# Residue swaps in a nanobody against a Pseudoteredinibacter DUF5666 protein

The target was a DUF5666 domain-containing protein from Pseudoteredinibacter, possibly a single domain of it.

Target sequence: MNTLRSTFATAVLACAMILPATNASASSVAQKSISELASTSDMIFEGQVVGIRSETIGKKVFTYVTFEVADVVRGKYAQNTVELRYLGGTANGVTMRVGDMKLPSFGERGVYFVEKMAGNTVHPLRGWGQGHFIVKPGSAGDSMYNSLGQAITSISTGKTADTSSPLKINNHTAAGVSMDAGAKQVMDLNSFKDAIRGLK

Starting binder, a 119-residue nanobody: EVQLVESGGGLVQPGGSLRLSCAASGRTSGIRRTGWFRQAPGQEREFVALIHVIIGFTDYSDSAKGRFTISRDNAKNTVYLQMNSLKPEDTGVYFCAAKPLGRSTPAYWGQGTQVTVSS

The predicted pose of the binder on its target:
Amino acid sequence: MNTLRSTFATAVLACAMILPATNASASSVAQKSISELASTSDMIFEGQVVGIRSETIGKKVFTYVTFEVADVVRGKYAQNTVELRYLGGTANGVTMRVGDMKLPSFGERGVYFVEKMAGNTVHPLRGWGQGHFIVKPGSAGDSMYNSLGQAITSISTGKTADTSSPLKINNHTAAGVSMDAGAKQVMDLNSFKDAIRGLK
Amino acid sequence: EVQLVESGGGLVQPGGSLRLSCAASGRTSGIRRTGWFRQAPGQEREFVALIHVIIGFTDYSDSAKGRFTISRDNAKNTVYLQMNSLKPEDTGVYFCAAKPLGRSTPAYWGQGTQVTVSS
């Protein structure tokens, strides 16, 4: 007398919509020297973000950032605006994330090291965050910051990239770019541009 | 050959308000960014606020956020700084500056207008 084991554990597996995860390869964001960034960029320009739009193309989402060009530090570019394409964003109800990609914000002023002017790249800037510098007004005029908002104090030419690490996706610092966490001597924009123009 | 003339400065009590004006004349069609800087005696000139006159983007110093508003009247080629909730530390000479489009072009500066916040 007695005993049915009642053992139905019914796990209803909710069918999660598993969107394809698109992970950026670690090999795409190695540390570079500032001299390498400068020599391998098609264009280096000072600009301001004046437009951002995203769209789907096939199964991918792209974000187009339009800059007003204030100065061309390196390269030849005659137009007053440039549009750069980043992989990722949100369009048509689809969100696509690319790890450790930081897009310039609307209204941001910066100096941008463009790897190639032609499309089909994941990130248009050479070295991703390493080639992305922010310009802010300050007490002594326009001042330079890295993509994380750390103040830049100097540019040095003899430094070599640290290649001992397999990937530094969050490495927003090229070899030869010095920062100070409480910056009292922030490098001004014109001095920064002159230092970049002087690189080989 | 852009001339900038500031006006609207004066003496005001703490908590009061002032509206500064910066009228631009001359070859103004190339100007993209216009802003305000201030300088207290013995201090370096510091950024206060800026407007991009084409797209309307504004930026403020930390000390100005929430209290100051920059705006533009395109018909008059004039940029305004509405300053509310003024504090004694806002005292100084306020300079208008205008930056034209173009590489390495210098900004144009006005002569300044005095703002004094005192009891």

The target site spanned strand residues including Gln48, Glu68, Arg109, Pro137 and Asp142, loops at Phe106 and Gly138–Gly141, and helical Leu189 and Asn190. Numbering ran sequentially along each chain, without an antibody scheme.

All structures and binding effects were computed rather than measured. Each round altered the best binder so far, called the reference. The first reference, the starting nanobody, could not be placed confidently on the target.

## Round 1: p.Ser104Lys

Ser104, in the binder's third binding loop (CDR3), had no reliable contacts. Computed against the reference, lysine was negative for binding. Placement remained uncertain, leaving the loss unexplained.

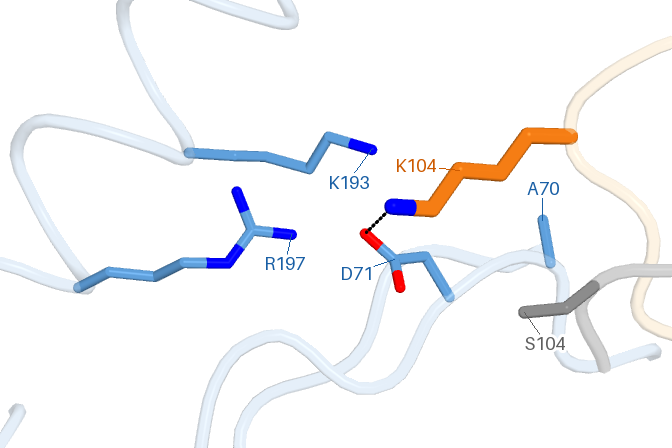
The p.Ser104Lys swap (old side chain gray, new orange) near target Ala70, Asp71, Lys193 and Arg197 (blue), with the old binder overlaid on the new pose. Here and below, any dashes link polar atoms that lie close in one sampled model; a bond that most other predictions lack is treated as absent in the text.

## Round 2: p.Ile55Asn

Ile55, in CDR2, likewise had no assignable partner. Modeling suggested that asparagine loosened binding relative to the reference. No dependable pose emerged, although losing hydrophobic surface was a possible cause.

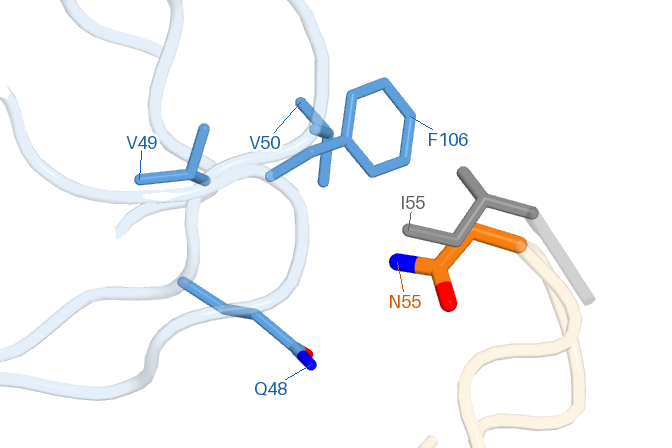
The p.Ile55Asn swap near target Gln48, Val50 and Phe106.

## Round 3: p.Ile54Arg

Arginine replaced CDR2 Ile54, whose contacts were also undefined. The prediction was an improvement on the reference, and the swap was kept. Arg54 formed a salt bridge with target Glu68, suggesting that opposite charges helped position the binder.

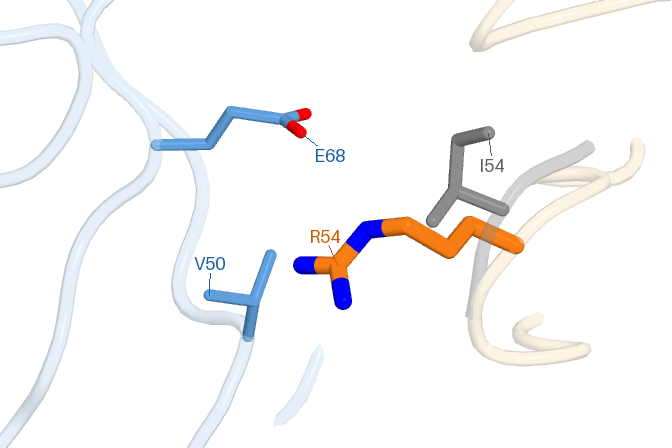
The p.Ile54Arg swap near target Val50 and Glu68.

## Round 4: p.Lys99Tyr

CDR3 Lys99 made no consistent target contact. Tyrosine pushed predicted binding upward and was carried forward. It also lacked a steady partner, so its effect was probably indirect. Elsewhere, binder Asp59 settled against target Pro137, binder Ser104 hydrogen-bonded to target Lys193, and binder Arg33 lost its packing against target Arg109.

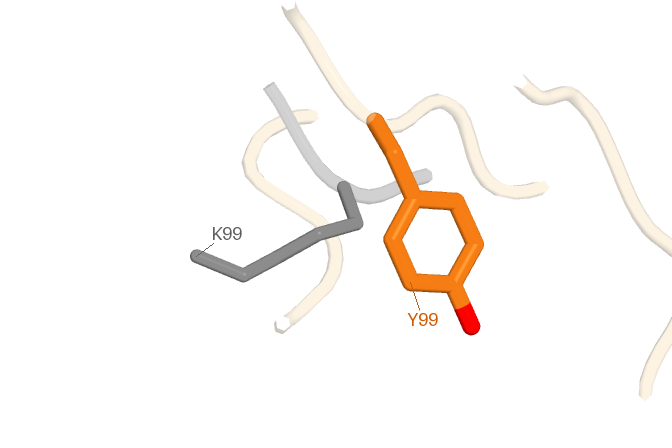
The p.Lys99Tyr swap, with no target residue close enough to draw.

## Round 5: p.Asp59Ile

CDR2 Asp59 rested against target Pro137. Isoleucine was computed to be strongly negative for binding, and the reference stood. The pose became unreliable, perhaps because a branched, wholly nonpolar side chain suited this position poorly.

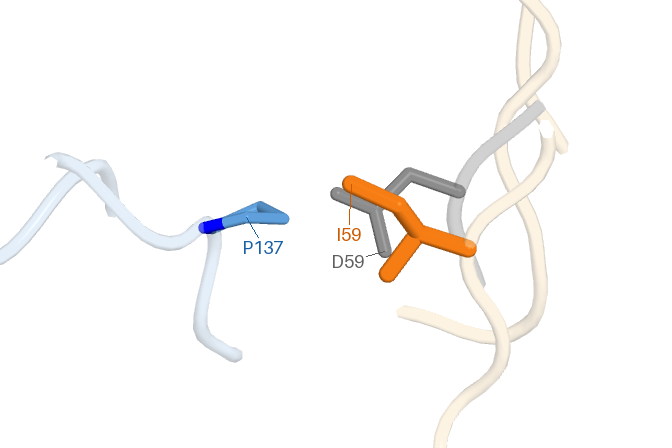
The p.Asp59Ile swap beside target Pro137.

## Round 6: p.Leu101His + p.Gly102Ile

In CDR3, Leu101 lay against target Glu68 and Asn80, while Gly102 grazed target Val69 and Ala70. Modeling suggested that the pair greatly loosened binding, and it was dropped. The binder lost its defined placement. Added bulk at the glycine may have distorted the loop, but neither swap was isolated.

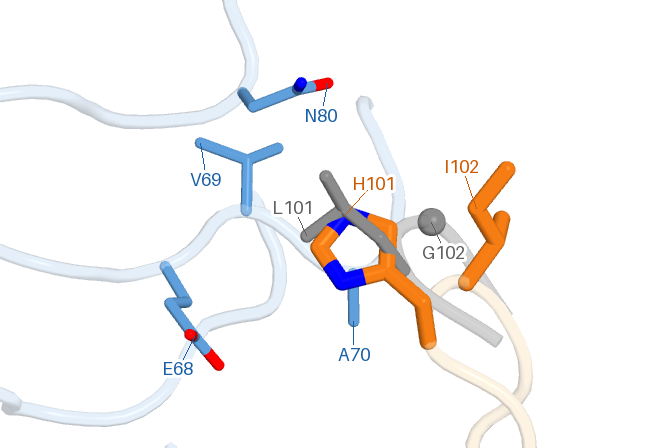
The p.Leu101His + p.Gly102Ile swaps near target Glu68, Val69, Ala70 and Asn80.

## Round 7: p.Phe57Met + p.Arg103Lys

CDR2 Phe57 leaned on target Phe106 and Gly107, and CDR3 Arg103 brushed target Ala70. The prediction was a large regression from the reference. No trustworthy pose remained; losing either the aromatic ring or arginine's guanidinium group could have mattered.

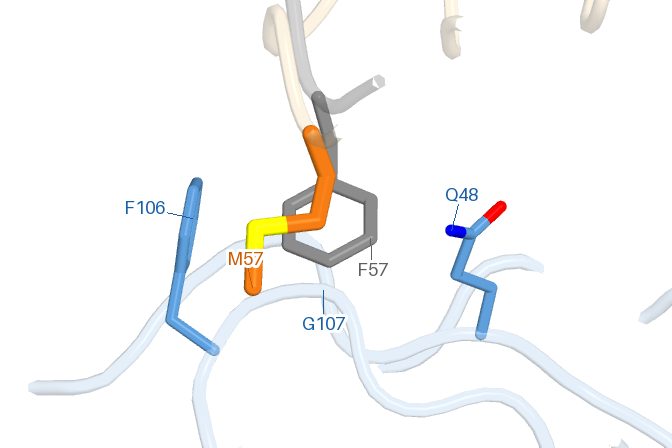
The p.Phe57Met swap near target Gln48, Phe106 and Gly107.

## Round 8: p.Phe57Tyr + p.Leu101Ser

This pair altered the binder residues contacting target Phe106 and Gly107, and target Glu68 and Asn80, respectively. It pushed predicted binding sharply downward and was discarded. Placement was uncertain. Both swaps put hydroxyls at hydrophobic positions, and either might have disrupted packing.

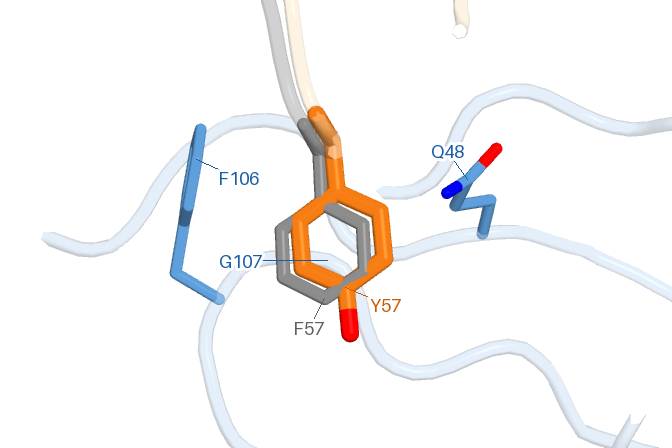
The p.Phe57Tyr swap near target Gln48, Phe106 and Gly107.

## Round 9: p.Val53Ala + p.Ser104Tyr

CDR2 Val53 had no persistent partner, while binder Ser104 hydrogen-bonded to target Lys193. Computed against the reference, the pair was strongly negative for binding. The pose was unresolved. Tyrosine may have crowded the interface, although the valine swap could also have contributed.

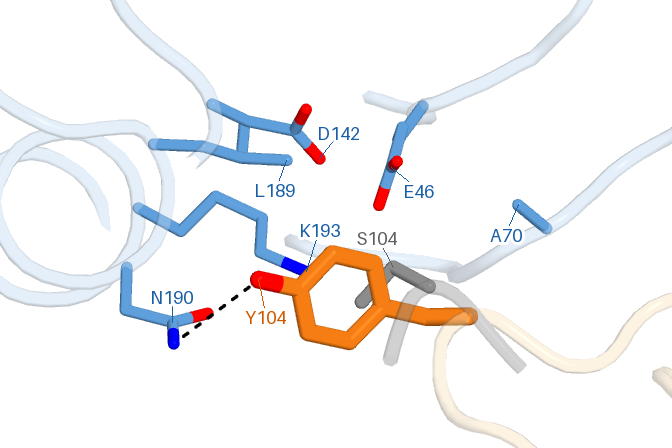
The p.Ser104Tyr swap near target Asp142, Leu189, Asn190 and Lys193.

## Round 10: p.Leu101Tyr

Binder Leu101, which touched target Glu68 and Asn80, was swapped alone. The modeled complex suggested looser binding than the reference. Tyr101 kept the Glu68 contact but lost Asn80, and binder Arg33 again pressed against target Arg109. The larger ring probably fitted less well than leucine.

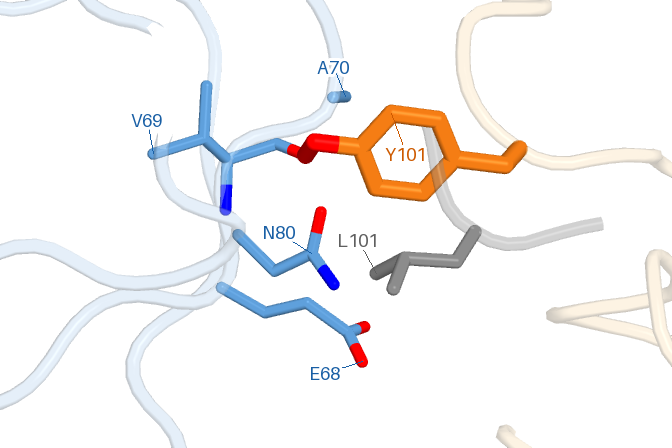
The p.Leu101Tyr swap near target Glu68, Val69, Ala70 and Asn80.

## Round 11: p.Gly102Asp + p.Ser104Thr

Binder Gly102 skimmed target Val69 and Ala70, and binder Ser104 bonded to target Lys193. A large regression from the reference was predicted. Placement became unreliable even though threonine retained a hydroxyl; its extra methyl, or aspartate's charge and bulk, may have interfered.

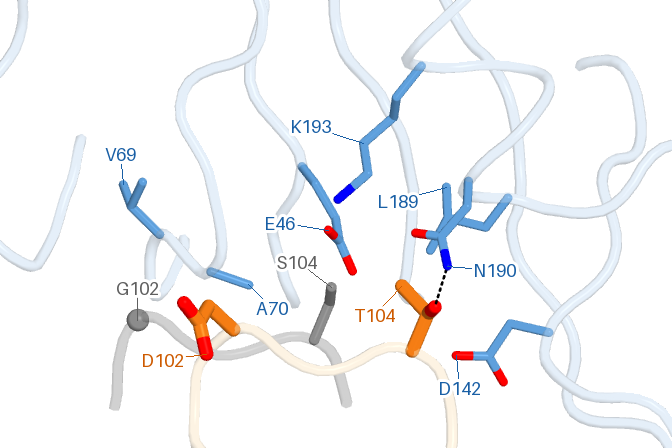
The p.Gly102Asp + p.Ser104Thr swaps near target Val69, Ala70, Asp142 and Lys193.

## Round 12: p.Arg33Lys

CDR1 Arg33 sat near another positive residue, target Arg109. Lysine drove predicted binding far downward and was not kept. No clear pose survived. Since charge was preserved, arginine's reach or hydrogen-bonding geometry probably mattered.

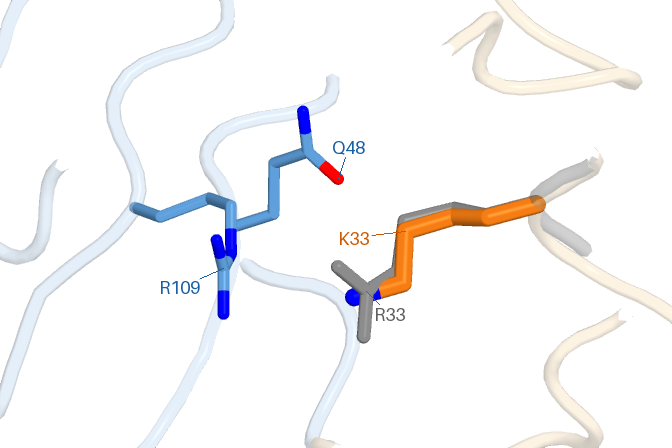
The p.Arg33Lys variant overlaid on the earlier pose, near target Gln48 and Arg109.

## Round 13: p.Asp59Leu + p.Arg103Lys

Binder Asp59 contacted target Pro137, and binder Arg103 lightly touched target Ala70. The pair was computed to be strongly negative for binding, leaving the reference unchanged.

In a shifted pose, Leu59 retained target Pro137 and Lys103 grazed target Arg109 and Asp142. Binder Arg33 met target Arg109 and salt-bridged target Asp142, while binder His52 hydrogen-bonded to target Gln48. Binder Leu101 and Ser104 lost target Asn80 and Lys193, respectively. These mixed changes did not readily explain the decline.

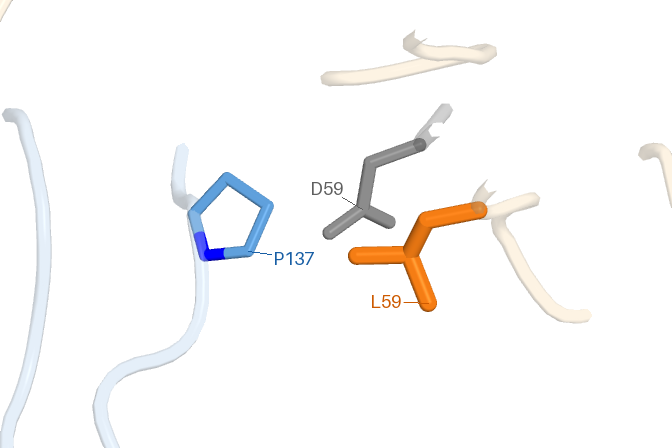
The p.Asp59Leu swap beside target Pro137.

## Round 14: p.Gly30Ser + p.Thr105Arg

CDR1 Gly30 had no stable contact, and CDR3 Thr105 just reached target Asn190. The modeled complex suggested much tighter binding, and both swaps entered the reference.

The pose shifted, with Arg105 hydrogen-bonding to the backbone of target Ala140 and framework Phe37 meeting target Ser139. Ser30 still lacked a steady partner. As in round 13, binder Arg33 engaged target Arg109 and Asp142, and the contacts with target Asn80 and Lys193 disappeared, so those changes alone could not explain the gain. Engaging the target loop was a likelier reason, though neither swap was tested separately.

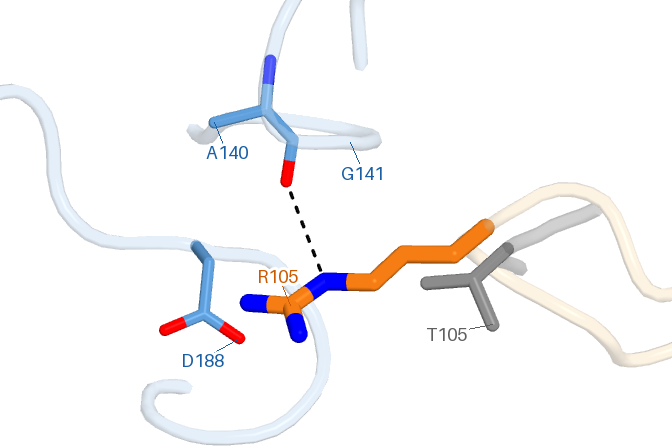
The p.Thr105Arg swap near target Ala140, Gly141 and Asp188, with the old binder overlaid on the new pose.

## Round 15: p.Ser104Arg

Binder Ser104 now nestled against target Asp142 and Leu189, with a backbone-to-backbone hydrogen bond to Asp142 and another hydrogen bond to target Asn190. Arginine gave a large predicted regression from the reference. The pose lost definition, plausibly because a long side chain could not fit.

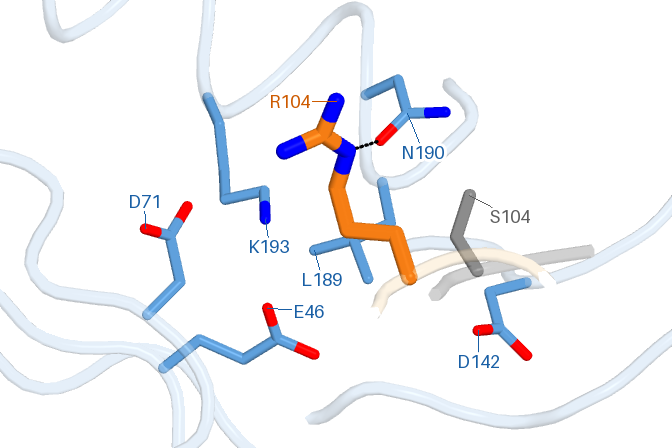
The p.Ser104Arg swap near target Asp142, Leu189, Asn190 and Lys193.

## Round 16: p.Arg33Glu + p.His52Gln

Binder Arg33 salt-bridged target Asp142 and touched target Arg109, while CDR2 His52 packed against and hydrogen-bonded to target Gln48. The pair pushed predicted binding steeply downward and was dropped. Placement became uncertain. Glutamate might have repelled Asp142, but the glutamine's share was unknown.

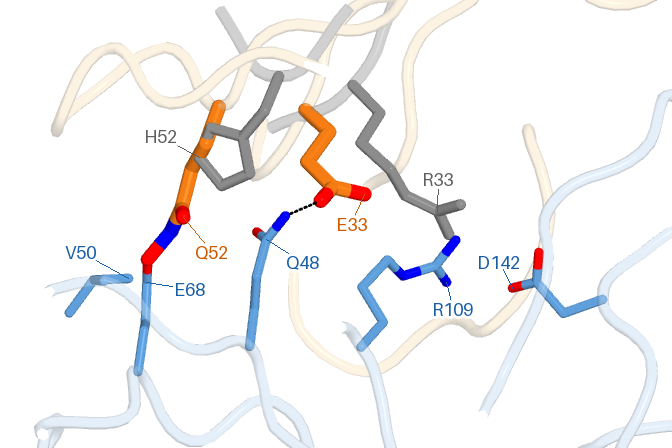
The p.Arg33Glu + p.His52Gln swaps near target Gln48, Arg109 and Asp142.

## Round 17: p.Arg32Phe + p.Leu101Pro

CDR1 Arg32 salt-bridged target Glu68, and binder Leu101 rested on target Glu68 and Ala70. Computed against the reference, the pair was strongly negative for binding. No reliable pose remained, possibly because phenylalanine removed the charge pair or proline constrained CDR3.

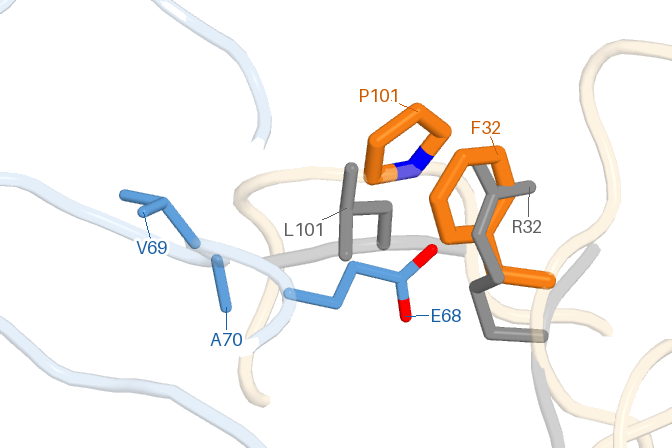
The p.Arg32Phe + p.Leu101Pro swaps near target Glu68, Val69 and Ala70.

## Round 18: p.His52Asn + p.Asp59Tyr

Binder His52 lay against and hydrogen-bonded to target Gln48, while binder Asp59 touched target Pro137. The modeled complex suggested tighter binding than the reference, and both swaps were kept. Asn52 preserved the hydrogen bond, and Tyr59 covered target Lys136 as well as Pro137. Aromatic rings often pack well against proline and lysine, which may have helped, although neither swap was isolated.

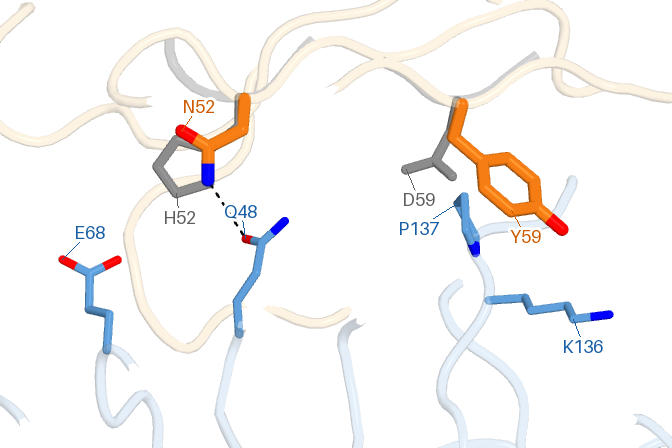
The p.His52Asn + p.Asp59Tyr swaps near target Gln48, Glu68, Lys136 and Pro137.

## The resulting design

The best design carried p.Gly30Ser + p.His52Asn + p.Ile54Arg + p.Asp59Tyr + p.Lys99Tyr + p.Thr105Arg. Its interface was confidently modeled, and its predicted binding was far better than the starting nanobody's.

Final sequence: EVQLVESGGGLVQPGGSLRLSCAASGRTSSIRRTGWFRQAPGQEREFVALINVRIGFTYYSDSAKGRFTISRDNAKNTVYLQMNSLKPEDTGVYFCAAYPLGRSRPAYWGQGTQVTVSS

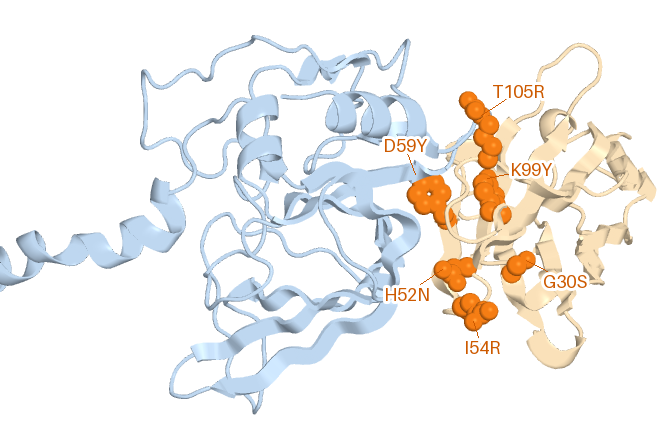
The final complex, with the target pale blue, the binder pale orange and side chains differing from the start as orange spheres.

## What the target wants from a binder

The predictions favored binder arginines at 32 and 33, paired with target Glu68 and Asp142. Binder Arg54 helped early, but its salt bridge was absent from the final interface, and Tyr99 apparently helped indirectly.

Hydrophobic and aromatic binder residues supplied packing: Ile55 and Phe57 around target Phe106, Leu101 against target Glu68 and Ala70, and Phe37, Phe47, Leu50 and Tyr59 along target Lys136–Ser139. Binder Asn52, the small Ser104 and Arg105 hydrogen-bonded to target Gln48, Asn190 and Ala140, respectively.

Single swaps argued against lysine at binder position 33, asparagine at 55, isoleucine at 59, tyrosine at 101 and long basic side chains at 104. The predictions also disfavored replacing binder Arg32, Val53, Phe57, Gly102 or Arg103, though that evidence came only from paired swaps.